# A nanobody against a glutaredoxin domain protein

## The starting design and its site

The starting design is a 118-residue nanobody that sits against a helix and neighbouring loops of its target, a glutaredoxin domain-containing protein from Candidatus Methanosuratincola. Every structure and outcome here is a computed prediction, untested by experiment.

Target sequence: MKIEFFTSETCANCKMLKKHLRAVLGEIGEDYDKVVLEKSIENSEVLAELLMLNIDSVPIIRIGEDIFGWEKLKDRASLKKILMDHKNDFR

Starting nanobody: QVQLVESGGGLVRPGGSLRLSCAASGSFISDYSVGWYRQAPGKQRELVARIFTQGVIVYADSVKGRFTISRDNAKNAVYLQMNSLKPEDTAVYYCNAINSAIPGGNYWGQGTQVTVSS

Structure prediction before any mutation:
């Protein structure tokens, strides 16, 4: 199962999350390039998927059925807890 | 509970311009991701442009460079500036607002007709 990262090319918070996500994944022994699927909303199919989920902002992380928004993702400790709680799902 | 009313549609010649307005009431438009959709007869409704709550904007490829979405929080409205209009832009244009914190928080306006014809 991959970590789905809904992102935009023009989103400052998305750029910040990408840096933190790569760093925190490294801290827990995971490779960003292997476990993260980046989904750019500039792609119309990705945008349609995001809107079908009734989501009103980016960045978004989805792991399985769990969805996390910027408020939970902006804090590094919160991000690490989310990733640790789902670590067995990446395998 | 946001109510959305579109206006500004009409008949215009190819190459002309129109400005559509989506006026919100019952809630602040700044709390919503707002999009413009269009539907021509016999076709599926399609996204034209969307502005997200944090200000990220996306456009359909067919309108990039010709259409501009904007939000005016003081007037509680979202606009679609349509330039260089073509006959294929003829459709009913709908405003859509989404707030993910509201259960069932997906709202539509009634639509406004845009007709581009010589």
């Amino acid at each position: 199962m991959k970590i789905e990262f809904f992102t935009s090319e023009t989103c400052a918070n998305c750029k910040m999350l990408k840096k933190h996500l790569r760093a925190v994944l490294g801290e827990i022994g995971e490779d960003y390039d292997k476990v993260v699927l980046e989904k750019s909303i500039e792609n119309s199919e990705v945008l349609a998927e995001l809107l079908m989920l009734n989501i009103d902002s980016v960045p978004i992380i989805r792991i399985g059925e769990d969805i996390f928004g910027w408020e939970k993702l902006k804090d590094r400790a919160s991000l690490k807890k989310i990733l640790m709680d789902h670590k067995n799902d990446f395998r | 509970q946001v109510q959305l009313v579109e206006s500004g549609g009409g008949l215009v010649r190819p190459g002309g311009s129109l400005r559509l307005s989506c006026a919100a009431s019952g809630s602040f438009i700044s709390d919503y991701s707002v999009g413009w959709y269009r539907q021509a007869p016999g076709k599926q409704r399609e996204l034209v442009a969307r502005i997200f709550t944090q200000g990220v904007i996306v456009y359909a490829d067919s309108v990039k460079g010709r259409f501009t979405i904007s939000r005016d929080n003081a007037k509680n409205a979202v606009y679609l500036q349509m330039n260089s209009l073509k006959p294929e832009d003829t459709a009913v244009y709908y405003c859509n607002a989404i707030n993910s914190a509201i259960p069932g928080g997906n709202y539509w306006g009634q639509g406004t007709q845009v007709t581009v014809s010589s």

Numbering runs sequentially along each chain, without an antibody scheme. Target residues are always marked as such; all others belong to the binder.

CDR2 supplies most of the contact, with F52 lying against target I41, L47, L50, L51, D56 and S57. S33 in CDR1 and S100 in CDR3 also meet target D56. Each trial edits the best design so far, called the current lead, and is compared with it.

## Around the target helix and N54

Q: Trial 1 changes R to Y at position 50, N to Y at 99 and N to Y at 106. R50 rests on target L51, N99 grazes target N54 and D56, and N106 hydrogen-bonds to target N54. True or false: the variant is predicted to bind less tightly than the current lead.

A: True, it is predicted to bind less tightly. No reliable pose emerges, so the blame cannot be assigned.

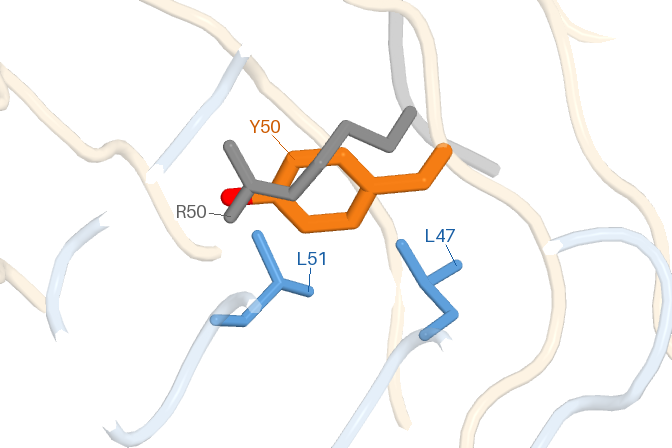
R to Y at 50 beside target L47 and L51, with the old side chain gray, the new one orange and target residues blue. Each close-up shows one of several predicted models, with close polar atoms joined by dashes; the text follows the consensus of the predictions, so the two can differ.

Q: Trial 2 changes only N to R at position 99, in CDR3, where it brushes target N54 and D56. How does predicted affinity change?

A: It rises, and R99 is carried forward. The contacts remain faint and do not explain the gain, though attraction between arginine and acidic target D56 might.

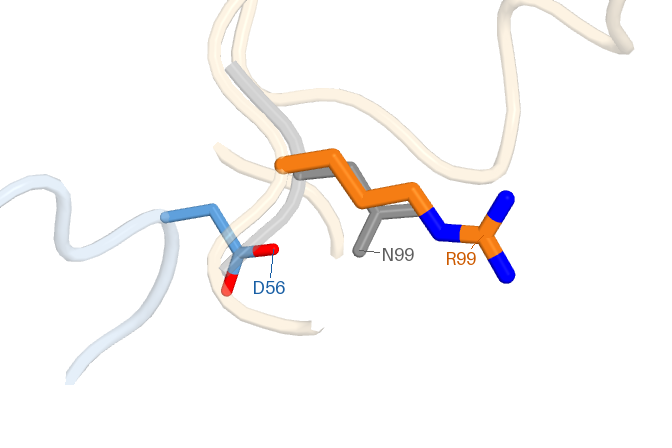
N to R at 99 near target D56.

Q: Trial 3 changes G to D at position 55 and V to W at 58, both in CDR2. G55 makes no lasting contact, while V58 lies on target I41 and L47. Could this cost the binder some grip?

A: No, the predicted grip tightens, and both edits stay. W58 still meets target L47 and hydrogen-bonds to the backbone of target I41, something valine's side chain cannot do. D55 stays clear of the target, so tryptophan is the likelier cause, though it is not tested alone.

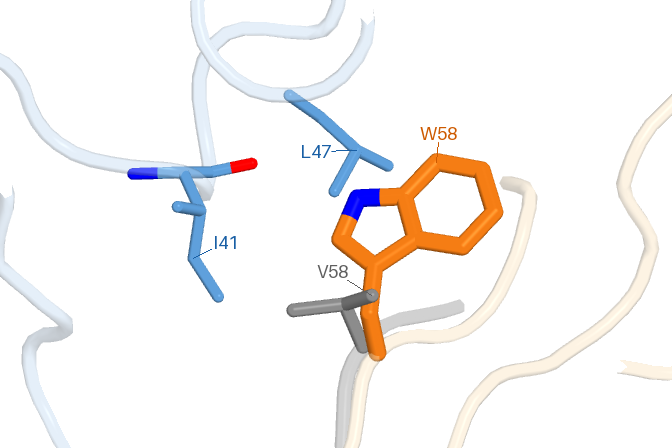
V to W at 58 beside target I41 and L47.

Q: Trial 4 changes R to D at position 50, W to I at 58 and N to Q at 106. R50 touches target L51, W58 engages target I41 and L47, and N106 now only skims target N54. Does binding survive intact?

A: No, predicted binding weakens greatly, with no dependable pose. Aspartate may suit the greasy helix poorly, and isoleucine cannot make tryptophan's hydrogen bond, but the effects are not separable.

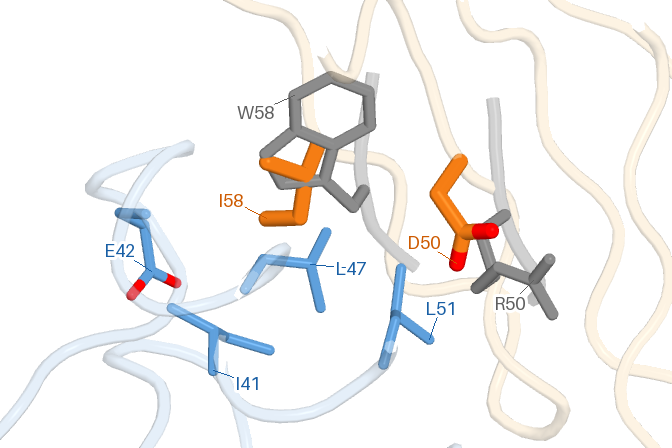
W to I at 58 and R to D at 50 near target I41, E42, L47 and L51.

## Along the loop carrying target D56

Q: Trial 5 changes T to V at position 53, in CDR2. T53 leans on target D56 and bonds to its backbone through both main chain and side chain. Would this make a poorer binder?

A: No, it is predicted to be about as good, and the current lead stays. Similarly shaped valine keeps the packing and main-chain bond, so the hydroxyl appears dispensable.

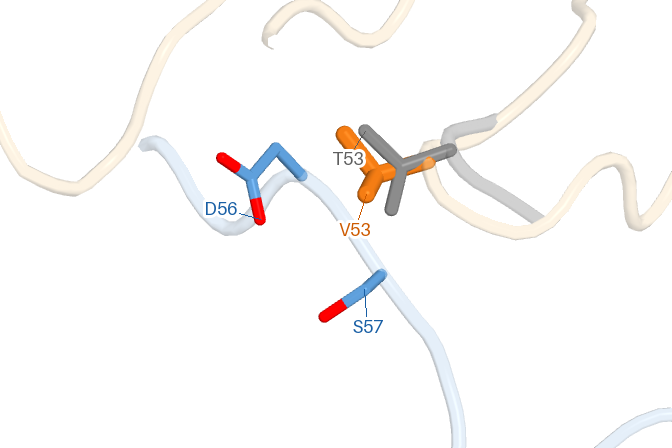
T to V at 53 beside target D56 and S57.

Q: Trial 6 changes S to D at position 33 and G to N at 105. S33 sits against target D56, and the G105 backbone hydrogen-bonds to target N54. True or false: predicted binding is weaker than the current lead's.

A: True, much weaker, and the model settles on no convincing pose. Repulsion between D33 and target D56 is plausible, as is crowding at either edited position.

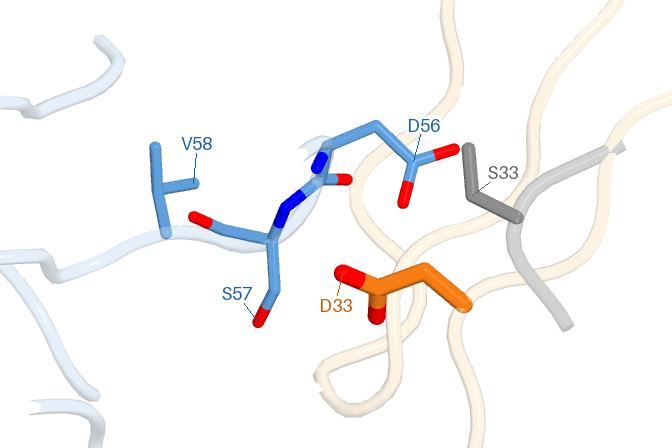
S to D at 33 near target D56, S57 and V58.

Q: Trial 7 changes F to T at position 28, T to V at 53 and Q to G at 54. F28, in CDR1, makes no steady contact, and T53 binds target D56. Q54, initially against target S57 and V58, now just grazes target N13. What happens to predicted affinity?

A: It rises, and all three edits are kept. V53 holds its main-chain bond, while T28 and G54 make no lasting contact. Since V53 alone changes little, the other edits probably matter, but contacts do not show how.

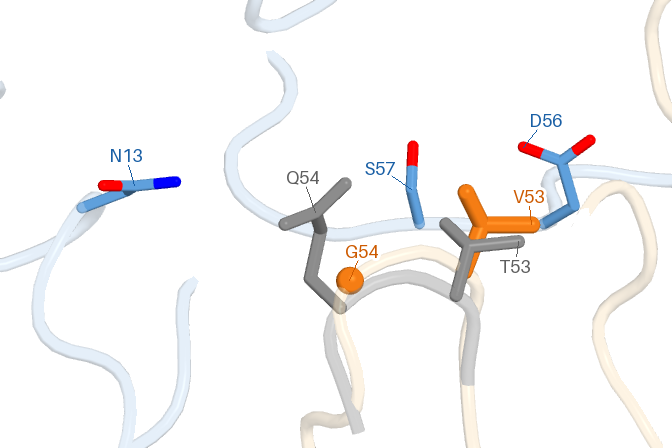
T to V at 53 and Q to G at 54 near target N13, D56 and S57.

Q: Trial 8 changes S to K at position 33 and R to N at 99. S33 touches target D56, and R99 brushes target N54 and D56. Could the grip suffer?

A: Yes, the predicted grip loosens sharply, leaving no trustworthy pose. Lysine could complement target D56 in charge but may be too long here. Losing R99 may also contribute.

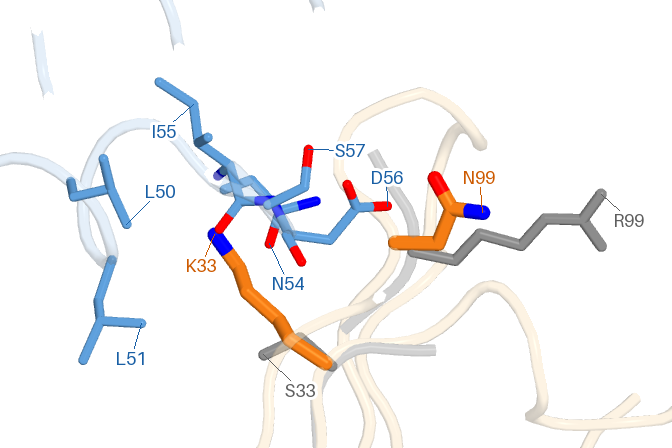
S to K at 33 and R to N at 99, laid onto the earlier design's pose near target N54, D56 and S57.

Q: Trial 9 changes V to T at position 53 and R to N at 99. V53 bonds to target D56, and R99 lightly touches target N54 and D56. Does binding come through intact?

A: No, it is predicted to weaken. T53 regains its extra bond and N99 remains peripheral, but S100 loses its bonds to the backbone of target N54 and D56. Given trial 5, removing arginine is the likelier cause; it may help position CDR3.

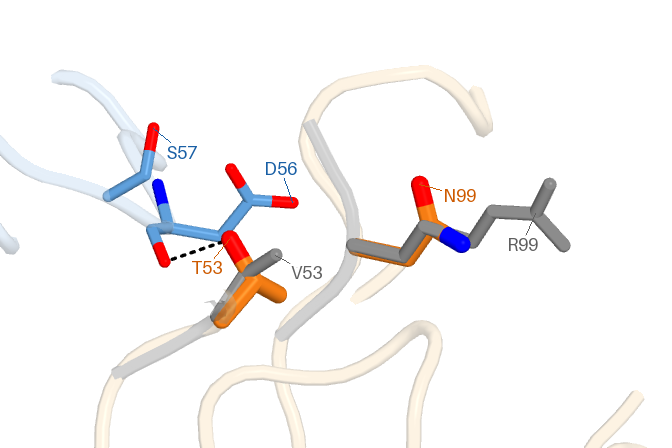
V to T at 53 and R to N at 99 near target D56 and S57.

Q: Trial 10 changes V to S at position 56, S to N at 100 and N to R at 106. V56 nestles against target C11 and V58, S100 hydrogen-bonds to target N54 and D56, and N106 skims target N54. Would the binder be poorer?

A: Yes, far poorer in the prediction. S56 only grazes its neighbours, and N100 keeps just its main-chain bond to target D56. R106 bonds to target N54 and the backbone of target L51, apparently without compensating.

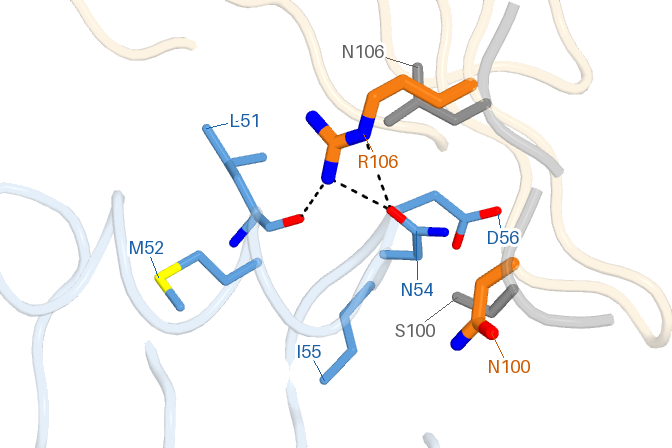
S to N at 100 and N to R at 106 near target L51, N54 and D56.

## The hydrophobic patch and its rim

Q: Trial 11 changes S to I at position 33, R to N at 50 and F to Y at 52. These touch target D56, target L51 and the patch around target I41, L47 and L50, respectively. True or false: the variant is expected to bind less tightly.

A: True, far less tightly by prediction, with no credible pose. A hydroxyl in the greasy patch or extra bulk at 33 could be responsible, but no edit is isolated.

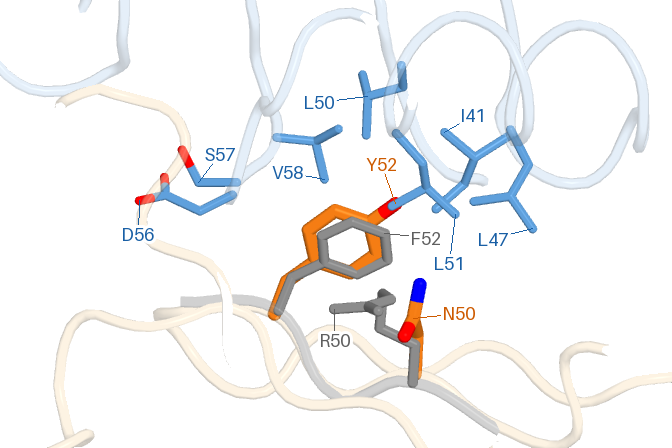
F to Y at 52 and R to N at 50, laid onto the earlier design's pose near target I41, L47, L50 and L51.

Q: Trial 12 changes W to I at position 58 and G to K at 105. W58 bonds to target I41 and lies on target L47, while G105 now only brushes target N54. How does predicted affinity respond?

A: It falls, although I58 contacts target I41, E42 and L47, and F52 reaches target L51. K105 stays marginal. Either the lost tryptophan bond or the lost glycine could account for the drop.

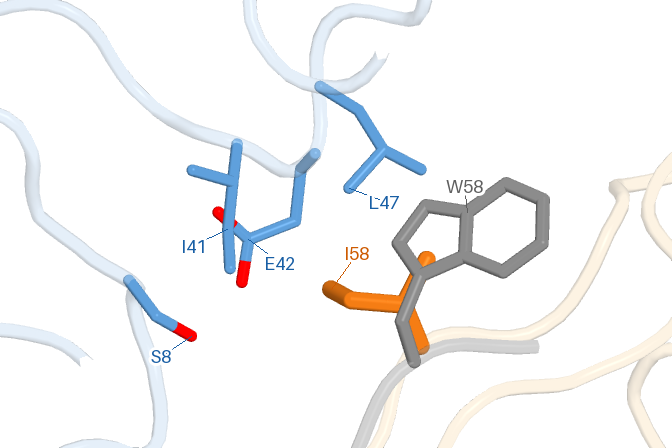
W to I at 58 beside target I41, E42 and L47.

Q: Trial 13 changes S to N at position 100 and G to L at 105. S100 bonds to target N54 and D56, and G105 skims target N54. Could this loosen the grip?

A: Yes, the predicted grip loosens. N100 again retains only its main-chain bond, and L105 adds little, though the R99 backbone gains a bond to target N54. Asparagine seems unable to replace serine's short hydroxyl, but losing glycine may also count.

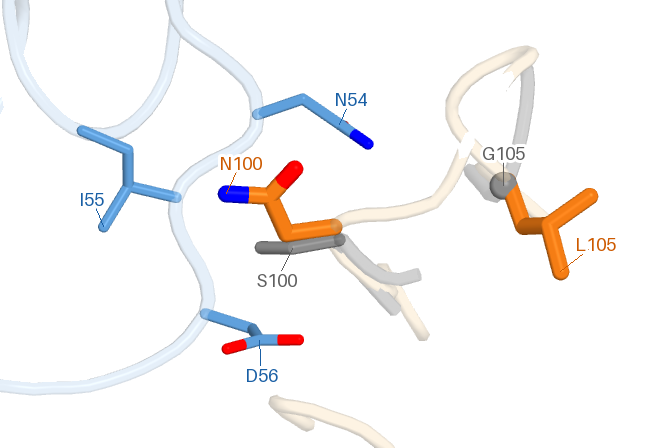
S to N at 100 and G to L at 105 near target N54, I55 and D56.

Q: Trial 14 changes S to R at position 33, A to V at 101 and I to A at 102. S33 meets target D56, A101 has no steady partner, and I102 grazes target N54. Does binding survive intact?

A: No, it is predicted to weaken severely, and the pose is uncertain. Acidic, basic and nonpolar replacements at 33 have all accompanied large losses, which suggests limited room, although other edits always come along.

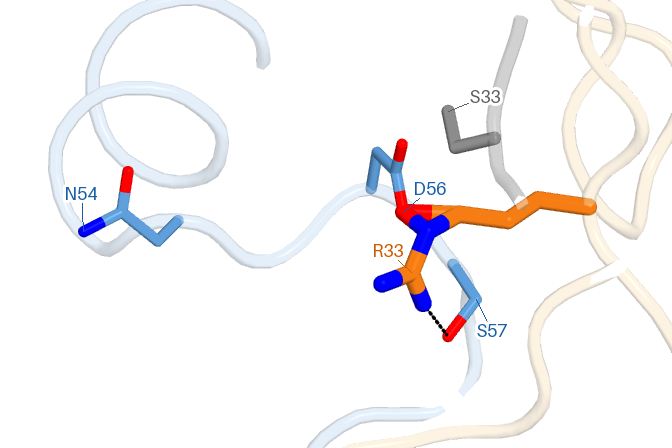
S to R at 33 near target N54, D56 and S57.

Q: Trial 15 changes F to M at position 52, V to I at 56 and S to A at 100. F52 spans the hydrophobic patch, V56 touches target C11 and V58, and S100 bonds to target N54 and D56. Would this be a poorer binder?

A: Yes, a poorer one is predicted. M52 touches only target D56 and S57, and A100 rests on target D56 without side-chain bonds. I56 keeps valine's partners, and W58 picks up target S44. The missing ring and hydroxyl are both plausible causes.

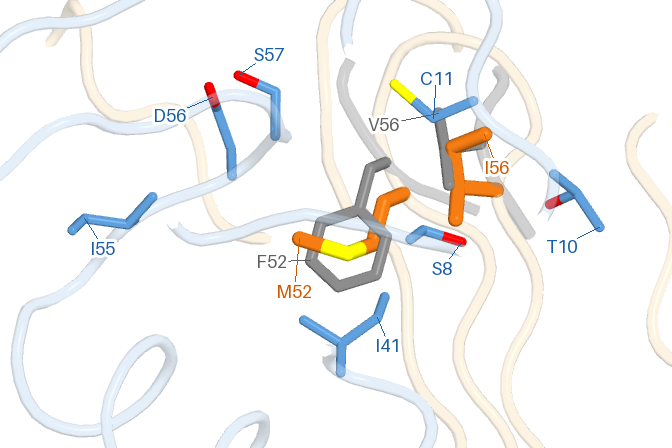
F to M at 52 and V to I at 56 near target C11, I41, D56 and S57.

## Beside target N54 and C11

Q: Trial 16 changes I to F at position 98, a CDR3 residue resting on target N54. True or false: predicted binding is weaker than the current lead's.

A: True, far weaker. Yet F98 reaches target L51, N54, I55 and D56, and W58 gains packing on target I41. Contacts alone do not explain the loss; the ring may crowd the target loop.

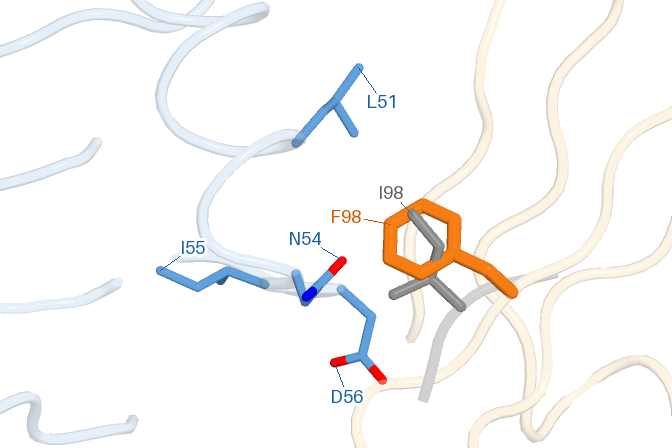
I to F at 98 beside target L51, N54, I55 and D56.

Q: Trial 17 changes V to F at position 56, where CDR2 meets target C11 and V58. What does predicted affinity do?

A: It falls steeply. F56 leaves those partners for target S8 and I41. Since serine also loses firm contact here while isoleucine keeps it, the site seems to suit a compact, branched hydrophobic side chain.

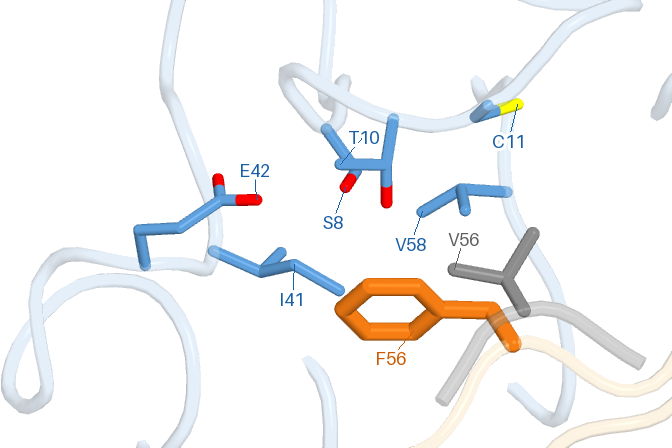
V to F at 56 near target S8, C11, I41 and V58.

Q: Trial 18 changes S to Y at position 33, V to F at 56 and S to Y at 100. Both serines meet target D56, S100 also bonds to target N54, and V56 touches target C11 and V58. Could the binder lose grip?

A: Yes, the predicted grip loosens drastically, and no reliable pose is found. F56 is already costly alone, so any crowding by the tyrosines remains conjecture.

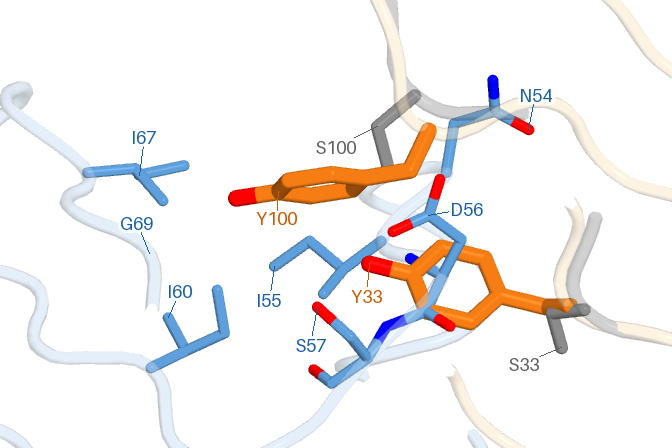
S to Y at 100 and 33, laid onto the earlier design's pose near target N54, I55, D56 and S57.

Q: Trial 19 changes G to R at position 105, in CDR3, where it lightly touches target N54. Does binding stay intact?

A: No, predicted binding weakens. R105 makes no lasting contact. Every replacement tried here accompanies a loss, perhaps because the loop needs glycine's backbone freedom.

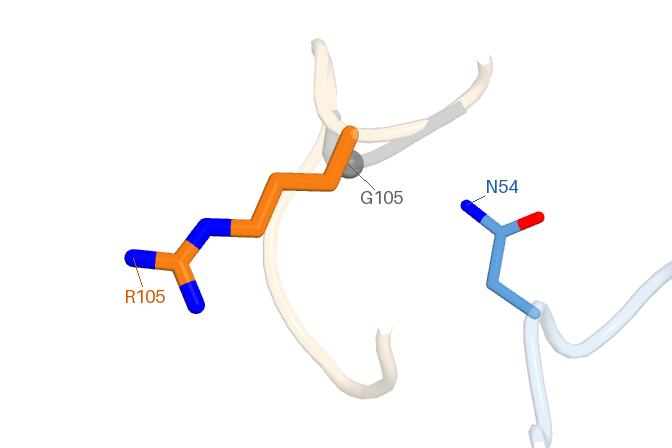
G to R at 105 near target N54.

## What this target wants

The best design overall comes from trial 7. It carries T28, V53, G54, D55, W58 and R99, has a confidently modelled interface, and is predicted to bind far better than the start.

Final nanobody: QVQLVESGGGLVRPGGSLRLSCAASGSTISDYSVGWYRQAPGKQRELVARIFVGDVIWYADSVKGRFTISRDNAKNAVYLQMNSLKPEDTAVYYCNAIRSAIPGGNYWGQGTQVTVSS

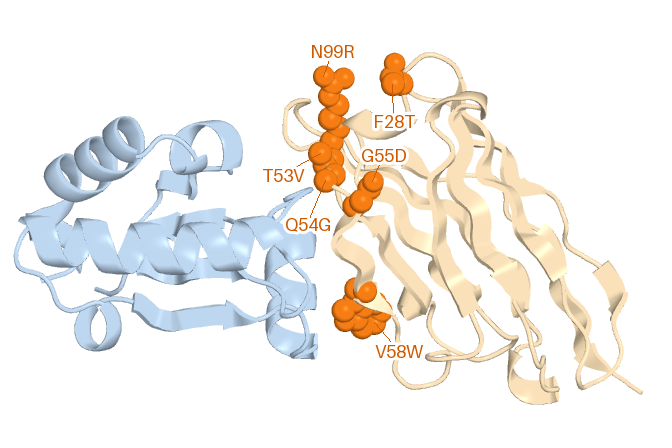
The final complex, with the target pale blue, the binder pale orange and side chains that differ from the start as orange spheres.

The predictions favor a hydrophobic CDR2 face: F52 over target I41, L47 and L50, with R50 against target L51 and a compact residue like V56 against target C11 and V58. W58 combines packing on target L47 with a bond to the backbone of target I41. Support for F52, R50 and W58 comes from combined edits and is less certain.

Around target N54 and D56, they favor small serines at 33 and 100, isoleucine at 98, and the main-chain bond from position 53, which valine or threonine can supply. R99 and G105 are preferred despite their slight contact.

The predictions argue against phenylalanine at 56 or 98, replacing G105 and, more tentatively, enlarging S33 or S100. At this site, touching more of the target does not guarantee better predicted binding.